The target is a bacterial acyltransferase.

Target sequence: MKYFWLIAYYGFAYHLPSTYSLSKLGLLSGRIRRFIFKRIAKKCGHHVNIERHAFFGKGFDIELGNYSDLGIDCHVPNDIKIGDYVMMGPKCYILPNDTHDISRLDIPMQQQGRITKPGRTIIGNDVWIGRQVLFTGGKKVGNHAVIAAGSVVCKDVEDYAIVGGNPIRVIRYRNK

Starting binder sequence: MKEFTSAEELRAYRLEQLEKRARKFGLSPEEVEVLRERIEIQVEAFDRLLKALEPDGYIAILIVDDNGSLSPKIVRPKKS

Predicted starting complex, target first:
Amino acid sequence: MKYFWLIAYYGFAYHLPSTYSLSKLGLLSGRIRRFIFKRIAKKCGHHVNIERHAFFGKGFDIELGNYSDLGIDCHVPNDIKIGDYVMMGPKCYILPNDTHDISRLDIPMQQQGRITKPGRTIIGNDVWIGRQVLFTGGKKVGNHAVIAAGSVVCKDVEDYAIVGGNPIRVIRYRNK
Amino acid sequence: MKEFTSAEELRAYRLEQLEKRARKFGLSPEEVEVLRERIEIQVEAFDRLLKALEPDGYIAILIVDDNGSLSPKIVRPKKS
Repeated sequence: MKYFWLIAYYGFAYHLPSTYSLSKLGLLSGRIRRFIFKRIAKKCGHHVNIERHAFFGKGFDIELGNYSDLGIDCHVPNDIKIGDYVMMGPKCYILPNDTHDISRLDIPMQQQGRITKPGRTIIGNDVWIGRQVLFTGGKKVGNHAVIAAGSVVCKDVEDYAIVGGNPIRVIRYRNK
Repeated sequence: MKEFTSAEELRAYRLEQLEKRARKFGLSPEEVEVLRERIEIQVEAFDRLLKALEPDGYIAILIVDDNGSLSPKIVRPKKS
């Protein structure tokens, strides 16, 4: 039952040491989090790394590819799709694809409710995400991209792009 | 938090830390090799980033956090 695995994850495995400690306990911790995460996620590849304090809500719709990470202290939506060979730095925050309705000007935005848009965040293959990157909801990151530390990804990222800043700008394409 | 601007300096630092930890915790040769492979992947990724940015004069800095995780930081071009 997936709820049993959520309790085991958030009550126990979530708190175990980071694999970056390079100790036997750190390595064991990574195997424990991976074992439990495989029983929660919709799809989970081989050799994934779920780091200490990775938060994904229920996560029943997450797809995580081979050799990919959920970084230390990350916060990702419960339906994120991540391809293969994705490196994720610590403290990345990926917003769900919803927002407050702001269309009315005659009442406070707090009172207008939320709009949930279709579309999940999708990150391709061979992506390097630096620390403390913020994603607004529903963004698509192409294959072979690099997102510099501290970037705000408020628009889609093309294949091979090296981006950085707030808002992100393309600094260079790796393939040009 | 440590910062590196050279892939070779990063490799030397990471391999030294791995060697110290392997002795301290009695890691098996298989455990060490897995960790070494991870280090080489990260170093290669950083080296490729440096090379990709070199034509425009951008500097990539690799940040090694206190918890050991790695993040790229890209800095404005140097003045000539």

All structures here are computed, as is every verdict on whether a mutation strengthens, weakens or preserves binding; nothing was measured.

## Trial 1

What happens when the starting binder receives Q17R in helix 1, E30D in helix 2 and P72V in strand 3?

Predicted affinity falls. The mutations add a positive charge, shorten an acidic side chain and remove a proline ring. Neither sequence can be placed reliably on the target, so no contacts explain the drop.

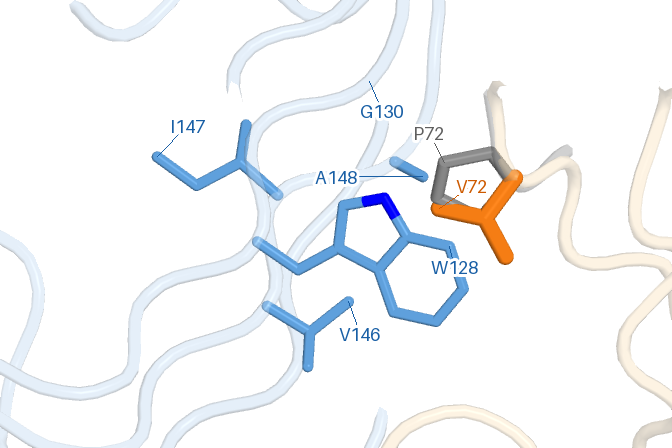
P72V near the target's Trp128, Gly130 and Val146, with the old side chain gray, the new one orange and target residues blue. Only one of the repeated predictions is pictured each time, with dashes for its possible hydrogen bonds; the text follows the consensus of the predictions, so the two can differ.

## Trial 2

How does the binder fare with G26E in a loop, A52H in helix 2 and P72W in strand 3?

It ranks lower. All three side chains grow, but the binder's position remains uncertain, so the result cannot be traced to crowding at any one site.

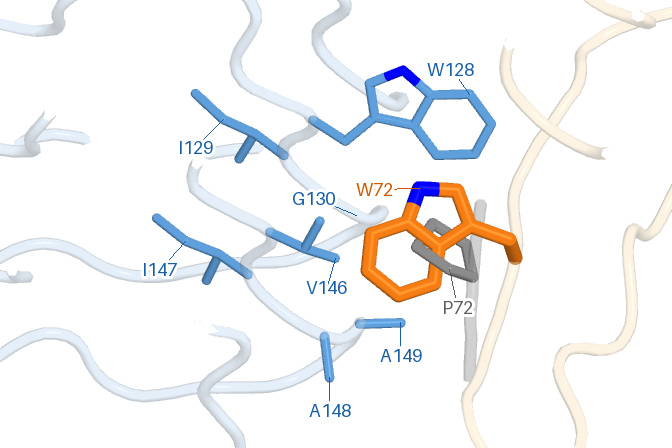
P72W with the target's Trp128, Val146 and Ala149.

## Trial 3

What do A52L in helix 2 and N67D in a loop do?

Predicted affinity is about unchanged. The variant does have definable contacts: Leu52 rests against the target's Ile162, Arg172 and Arg174, and Asp67 against its Ile72. They bring no clear advantage, and the starting design remains the parent sequence.

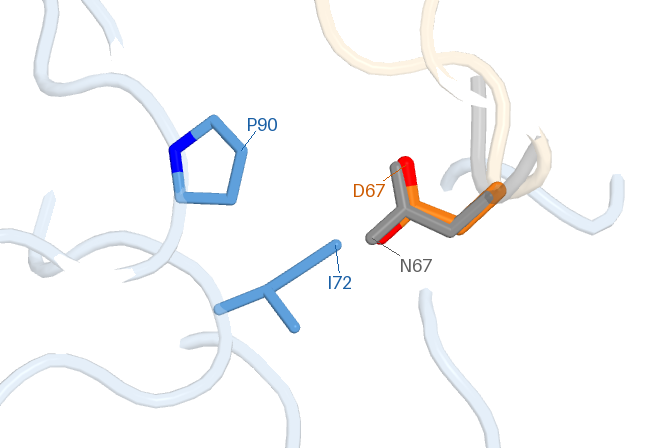
N67D beside the target's Ile72 and Pro90.

## Trial 4

What follows from R21H in helix 1, E31G and L35I in helix 2, and S71T in strand 3?

The variant is predicted to bind more weakly. Glycine tends to destabilize helices, which might contribute, but without a dependable model of either complex the cause stays open.

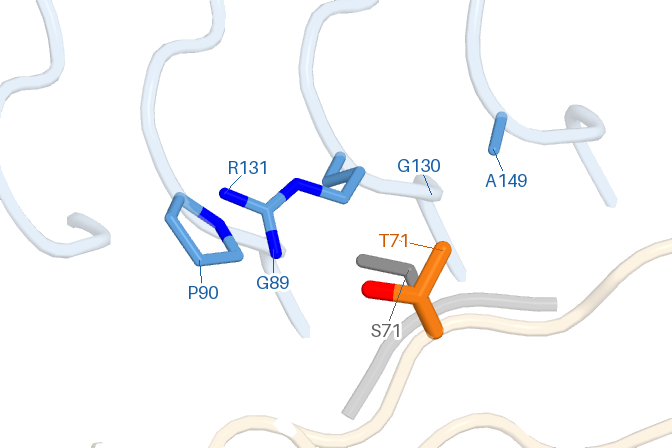
S71T near the target's Pro90, Gly130 and Arg131.

## Trial 5

Do L53N and D56E, both in helix 2, alter the ranking?

Hardly at all. One makes a hydrophobic position polar and the other lengthens an acidic side chain. The binder's placement is unresolved before and after, so this says little about either position, and neither mutation is kept.

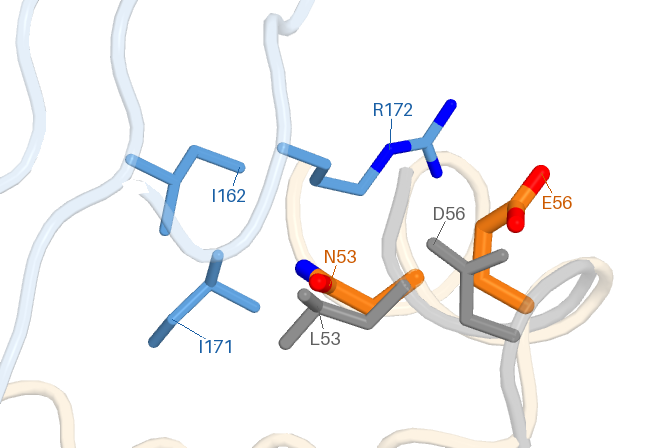
D56E and L53N with the target's Ile162, Ile171 and Arg172.

## Trial 6

What is the effect of K20E in helix 1 with I41R and Q42H in helix 2?

This is a predicted gain, and the variant becomes the parent sequence. The previously unplaced binder now shows light contacts: Arg41 grazes the target's Tyr67 and Met87, and His42 its Tyr20 and Met87. The binder's Glu20 has no consistent partner. Arginine and histidine can both lie against aromatic rings, which may suit this patch, though no mutation is tested alone.

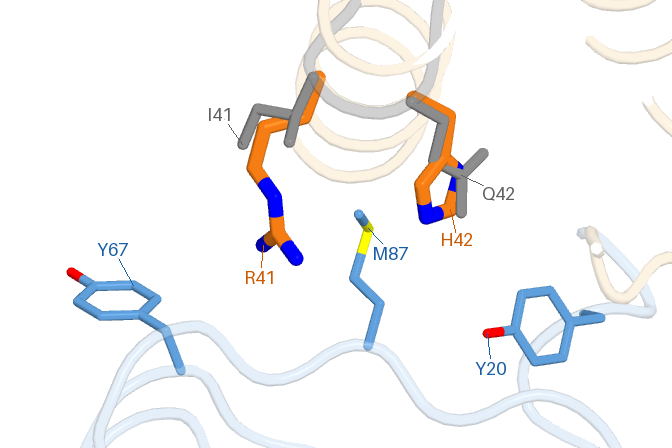
Q42H and I41R beside the target's Tyr20, Tyr67 and Met87.

## Trial 7

How do Q17R in helix 1 and L62I in strand 2 affect the new parent sequence?

Predicted affinity rises, and both are carried forward. Their partners stay the same: binder residue 17 lies against the target's Leu22, and residue 62 against its Trp128. Isoleucine favors strands and arginine has a long stem to lay against leucine, but the contacts themselves do not explain the gain.

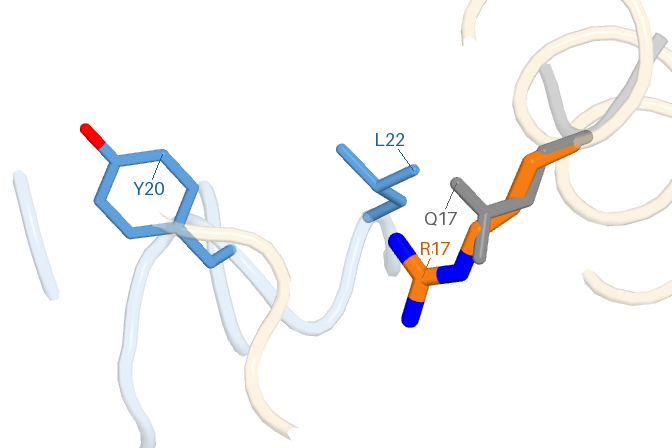
Q17R next to the target's Tyr20 and Leu22.

## Trial 8

What comes of combining F25Q in helix 1, the loop mutation N67D and P72V in strand 3?

A large predicted loss results. In the parent sequence, Phe25 touches the target's Ser23 and Asn67 its Ile72, while Pro72 sits against the target's Trp128 and Gly130 and forms a backbone hydrogen bond with its Ala149. The variant no longer has a trustworthy placement. With three interface positions changed together, none can be singled out.

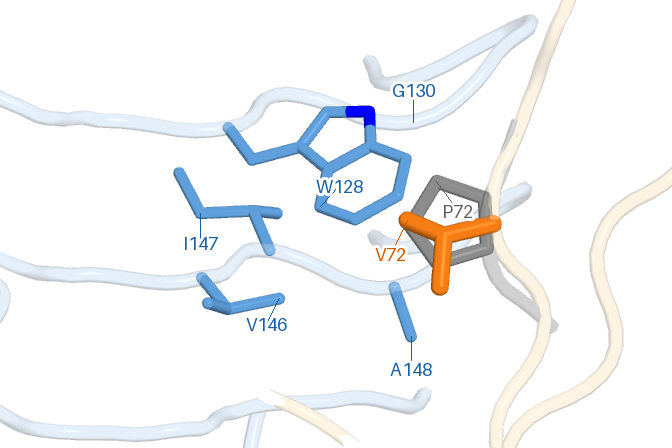
P72V among the target's Trp128, Gly130 and Val146.

## Trial 9

Where do F46A in helix 2 and I63Q in strand 2 leave the design?

It is predicted to bind far more tightly and becomes the parent sequence. Phe46 only brushed the target's Trp128, whereas the smaller Ala46 settles against it. Gln63 keeps a faint contact with the target's Arg131 and adds one with Ala149.

Elsewhere, the binder's His42, Ala45 and Leu49 gain packing against the target's Tyr20, Met87 and Trp128, respectively. Removing the bulky ring plausibly lets helix 2 sit closer, although I63Q may share the credit.

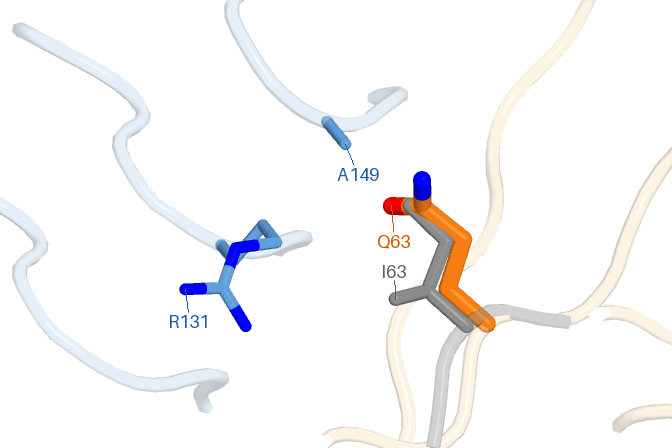
I63Q with the target's Arg131 and Ala149.

## Trial 10

What if A45L in helix 2 is paired with N67D in the loop?

Predicted affinity falls sharply. Ala45 fitted against the target's Met87 and Trp128, but the larger Leu45 only skims them. The binder's His42, Leu49 and Ser69 lose contacts with the target's Tyr20, Val146 and Pro90, respectively.

Asp67 meets the target's Ile72 more fully than Asn67 did, and the binder's Asp65 reaches its Arg131, but these do not compensate. Leucine may push helix 2 away, though N67D could also contribute.

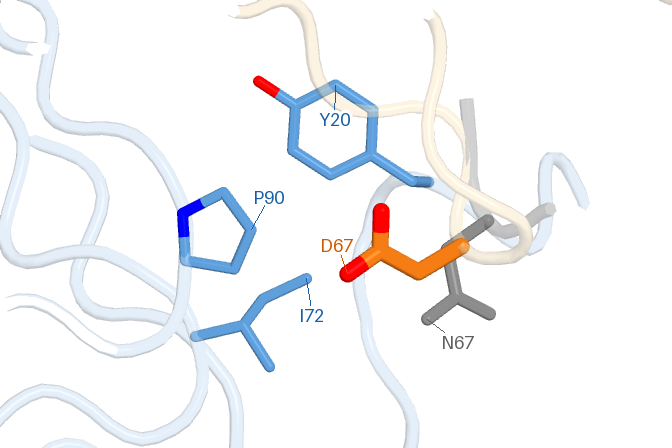
N67D near the target's Tyr20, Ile72 and Pro90.

## Trial 11

How does the binder respond to F25Q in helix 1, L35E in helix 2, and P72V and K73E in strand 3?

It ranks higher, and all four mutations join the parent sequence. Phe25 lay against the target's Leu22 and Ser23; Gln25 instead hydrogen-bonds to the target backbone at Ser21, Ser23 and Leu27 and touches the target's Lys24. An amide suits such exposed backbone because it can both donate and accept hydrogen bonds. Binder residue 35 moves from the target's Leu22 and Leu27 to its Tyr20, and helix 1 rearranges its contacts around Tyr20 and Leu22.

Val72 gives up the target's Gly130 and Val146 but retains Trp128 and the backbone bond to Ala149, which Glu73 grazes as Lys73 did. F25Q and P72V also appeared in trial 8, so their value may depend on the surrounding sequence, including whether Asn67 is kept.

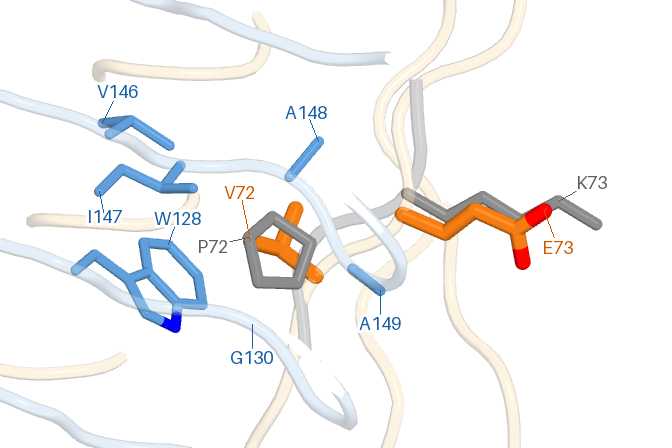
P72V and K73E with the target's Trp128, Val146 and Ala149.

## Trial 12

What do R17I in helix 1, P55E in helix 2 and I62W in strand 2 bring?

They bring a large predicted loss, and the binder's position becomes uncertain. Arg17 touched the target's Leu22 and hydrogen-bonded to its Tyr20 backbone, a bond an isoleucine side chain cannot make. Tryptophan may be too bulky where Ile62 met the target's Trp128. Pro55 had only slight contact with the target's Arg172. Any of the three could matter.

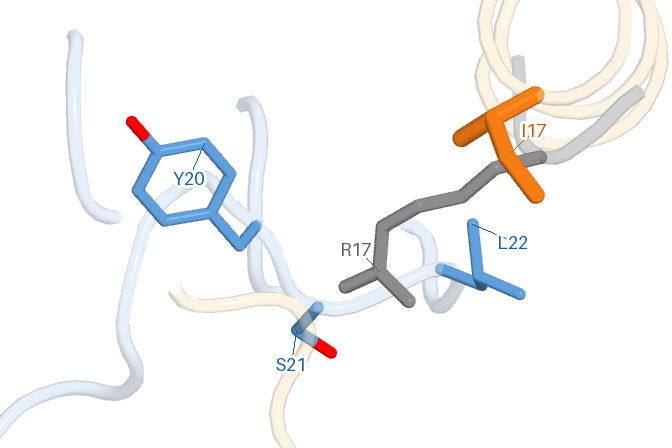
R17I beside the target's Tyr20, Ser21 and Leu22.

## Trial 13

How does the design rank with L53V in helix 2, I62A in strand 2 and V72F in strand 3?

It ranks far lower. Val53 still meets the target's Ile162, but Ala62 loses the contact Ile62 made with its Trp128. Phe72 keeps the contacts of Val72 and spreads onto the target's Gly130, Val146, Ile147 and Ala148. Meanwhile, the binder's Glu31 and Ser71 part from the target's Leu27 and Gly130, respectively. Alanine may leave a gap, or phenylalanine may displace its neighbors; a wider reach from one side chain does not ensure a better design.

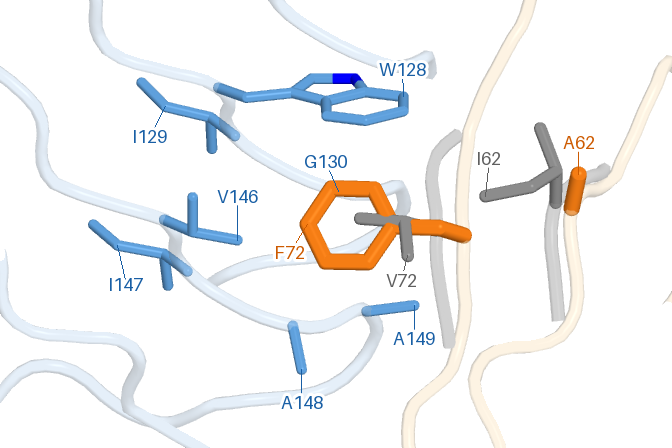
V72F and I62A with the target's Trp128, Gly130 and Val146.

## Trial 14

What is the result of R38V and R41V in helix 2?

The variant is predicted to bind much more weakly. Arg38 lay against the target's Tyr20, and Arg41 against its Tyr67 and Tyr85. Val38 shifts to Tyr67, while Val41 has no lasting partner. Helix 1 also rearranges, gaining some contacts, but the binder's Arg17 loses its hold on the target's Tyr20 and Leu22. Valine probably lacks the reach and the flat, charged tip that suit arginine to tyrosine rings.

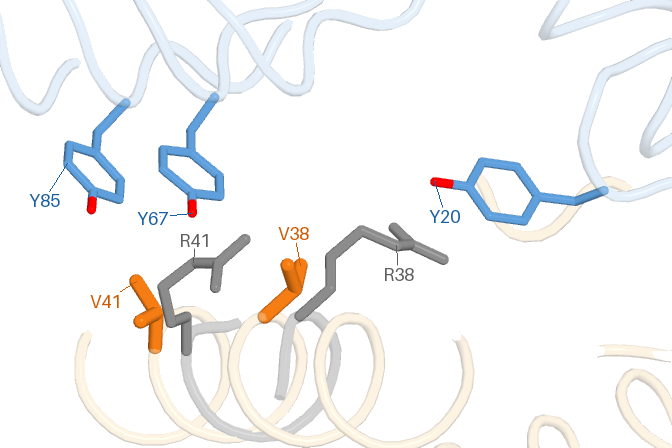
R41V and R38V with the target's Tyr20, Tyr67 and Tyr85.

## Trial 15

What happens with E35N, R38Y and A52P in helix 2 plus V72I in strand 3?

Predicted affinity falls steeply, and the complex can no longer be modelled with confidence. Glu35 and Arg38 both touched the target's Tyr20, Ala52 made a backbone hydrogen bond to its Arg172, and Val72 contacted its Trp128 and Ala149. Proline could distort helix 2 and disturb the bond to Arg172, but its effect is not isolated.

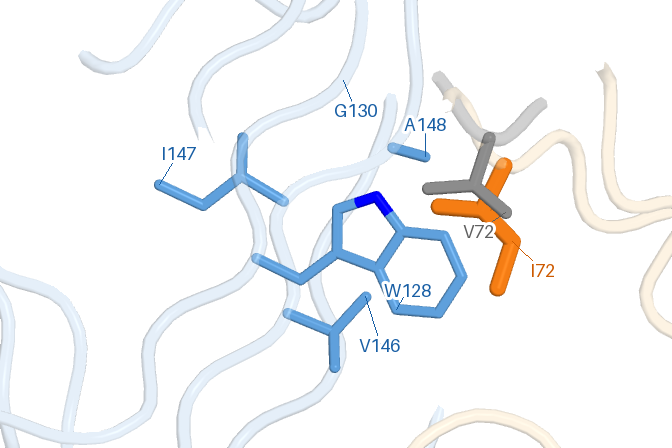
V72I near the target's Trp128, Val146 and Ala148.

## The final design

The best design is the one from trial 11, carrying Q17R, K20E, F25Q, L35E, I41R, Q42H, F46A, L62I, I63Q, P72V and K73E. It ranks far above the start, and its predicted interface is confident.

Final binder sequence: MKEFTSAEELRAYRLERLEERARKQGLSPEEVEVERERIERHVEAADRLLKALEPDGYIAIIQVDDNGSLSVEIVRPKKS

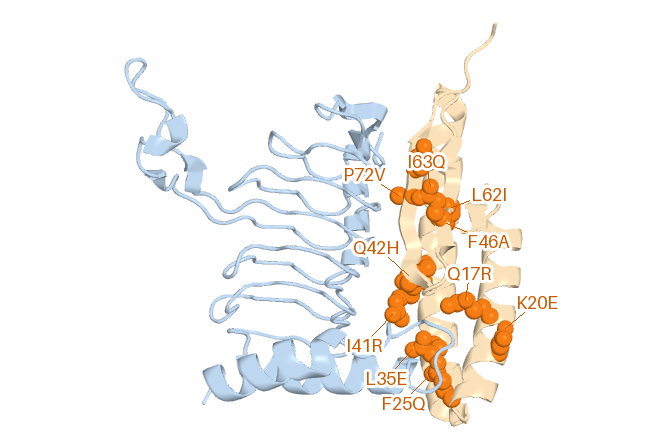
The whole final complex, with the target pale blue, the binder pale orange and side chains that differ from the start as orange spheres.

## What the target wants from a binder

The predictions favor a close hydrophobic fit around the target's Trp128: small alanines at binder positions 45 and 46, and medium aliphatic side chains at 49, 62, 70 and 72. The binder's Leu53 and Ile74 extend this surface to the target's Ile162 and Ile171, and the backbone of Val72 bonds to the target's Ala149.

Along the target's loop around Tyr20 and Leu22, they favor long polar side chains that bond to backbone, as the binder's Arg17 and Gln25 do. The binder's Asn67 adds a backbone bond to the target's Ser21. Arginines at binder positions 38 and 41 cover the target's tyrosines, and His42 meets its Met87. The binder's Glu31 and Asp56 form salt bridges with the target's Arg31 and Arg172, respectively, while its Arg48 sits near the like-charged target Arg174, a possible liability that goes untested.

The predictions argue against bulk at binder positions 45, 46 and 72, very small or very large residues at 62, short hydrophobic residues at 17, 38 and 41, proline at 52 and aspartate at 67. Because every trial combines mutations, these preferences are inferences from sets of changes.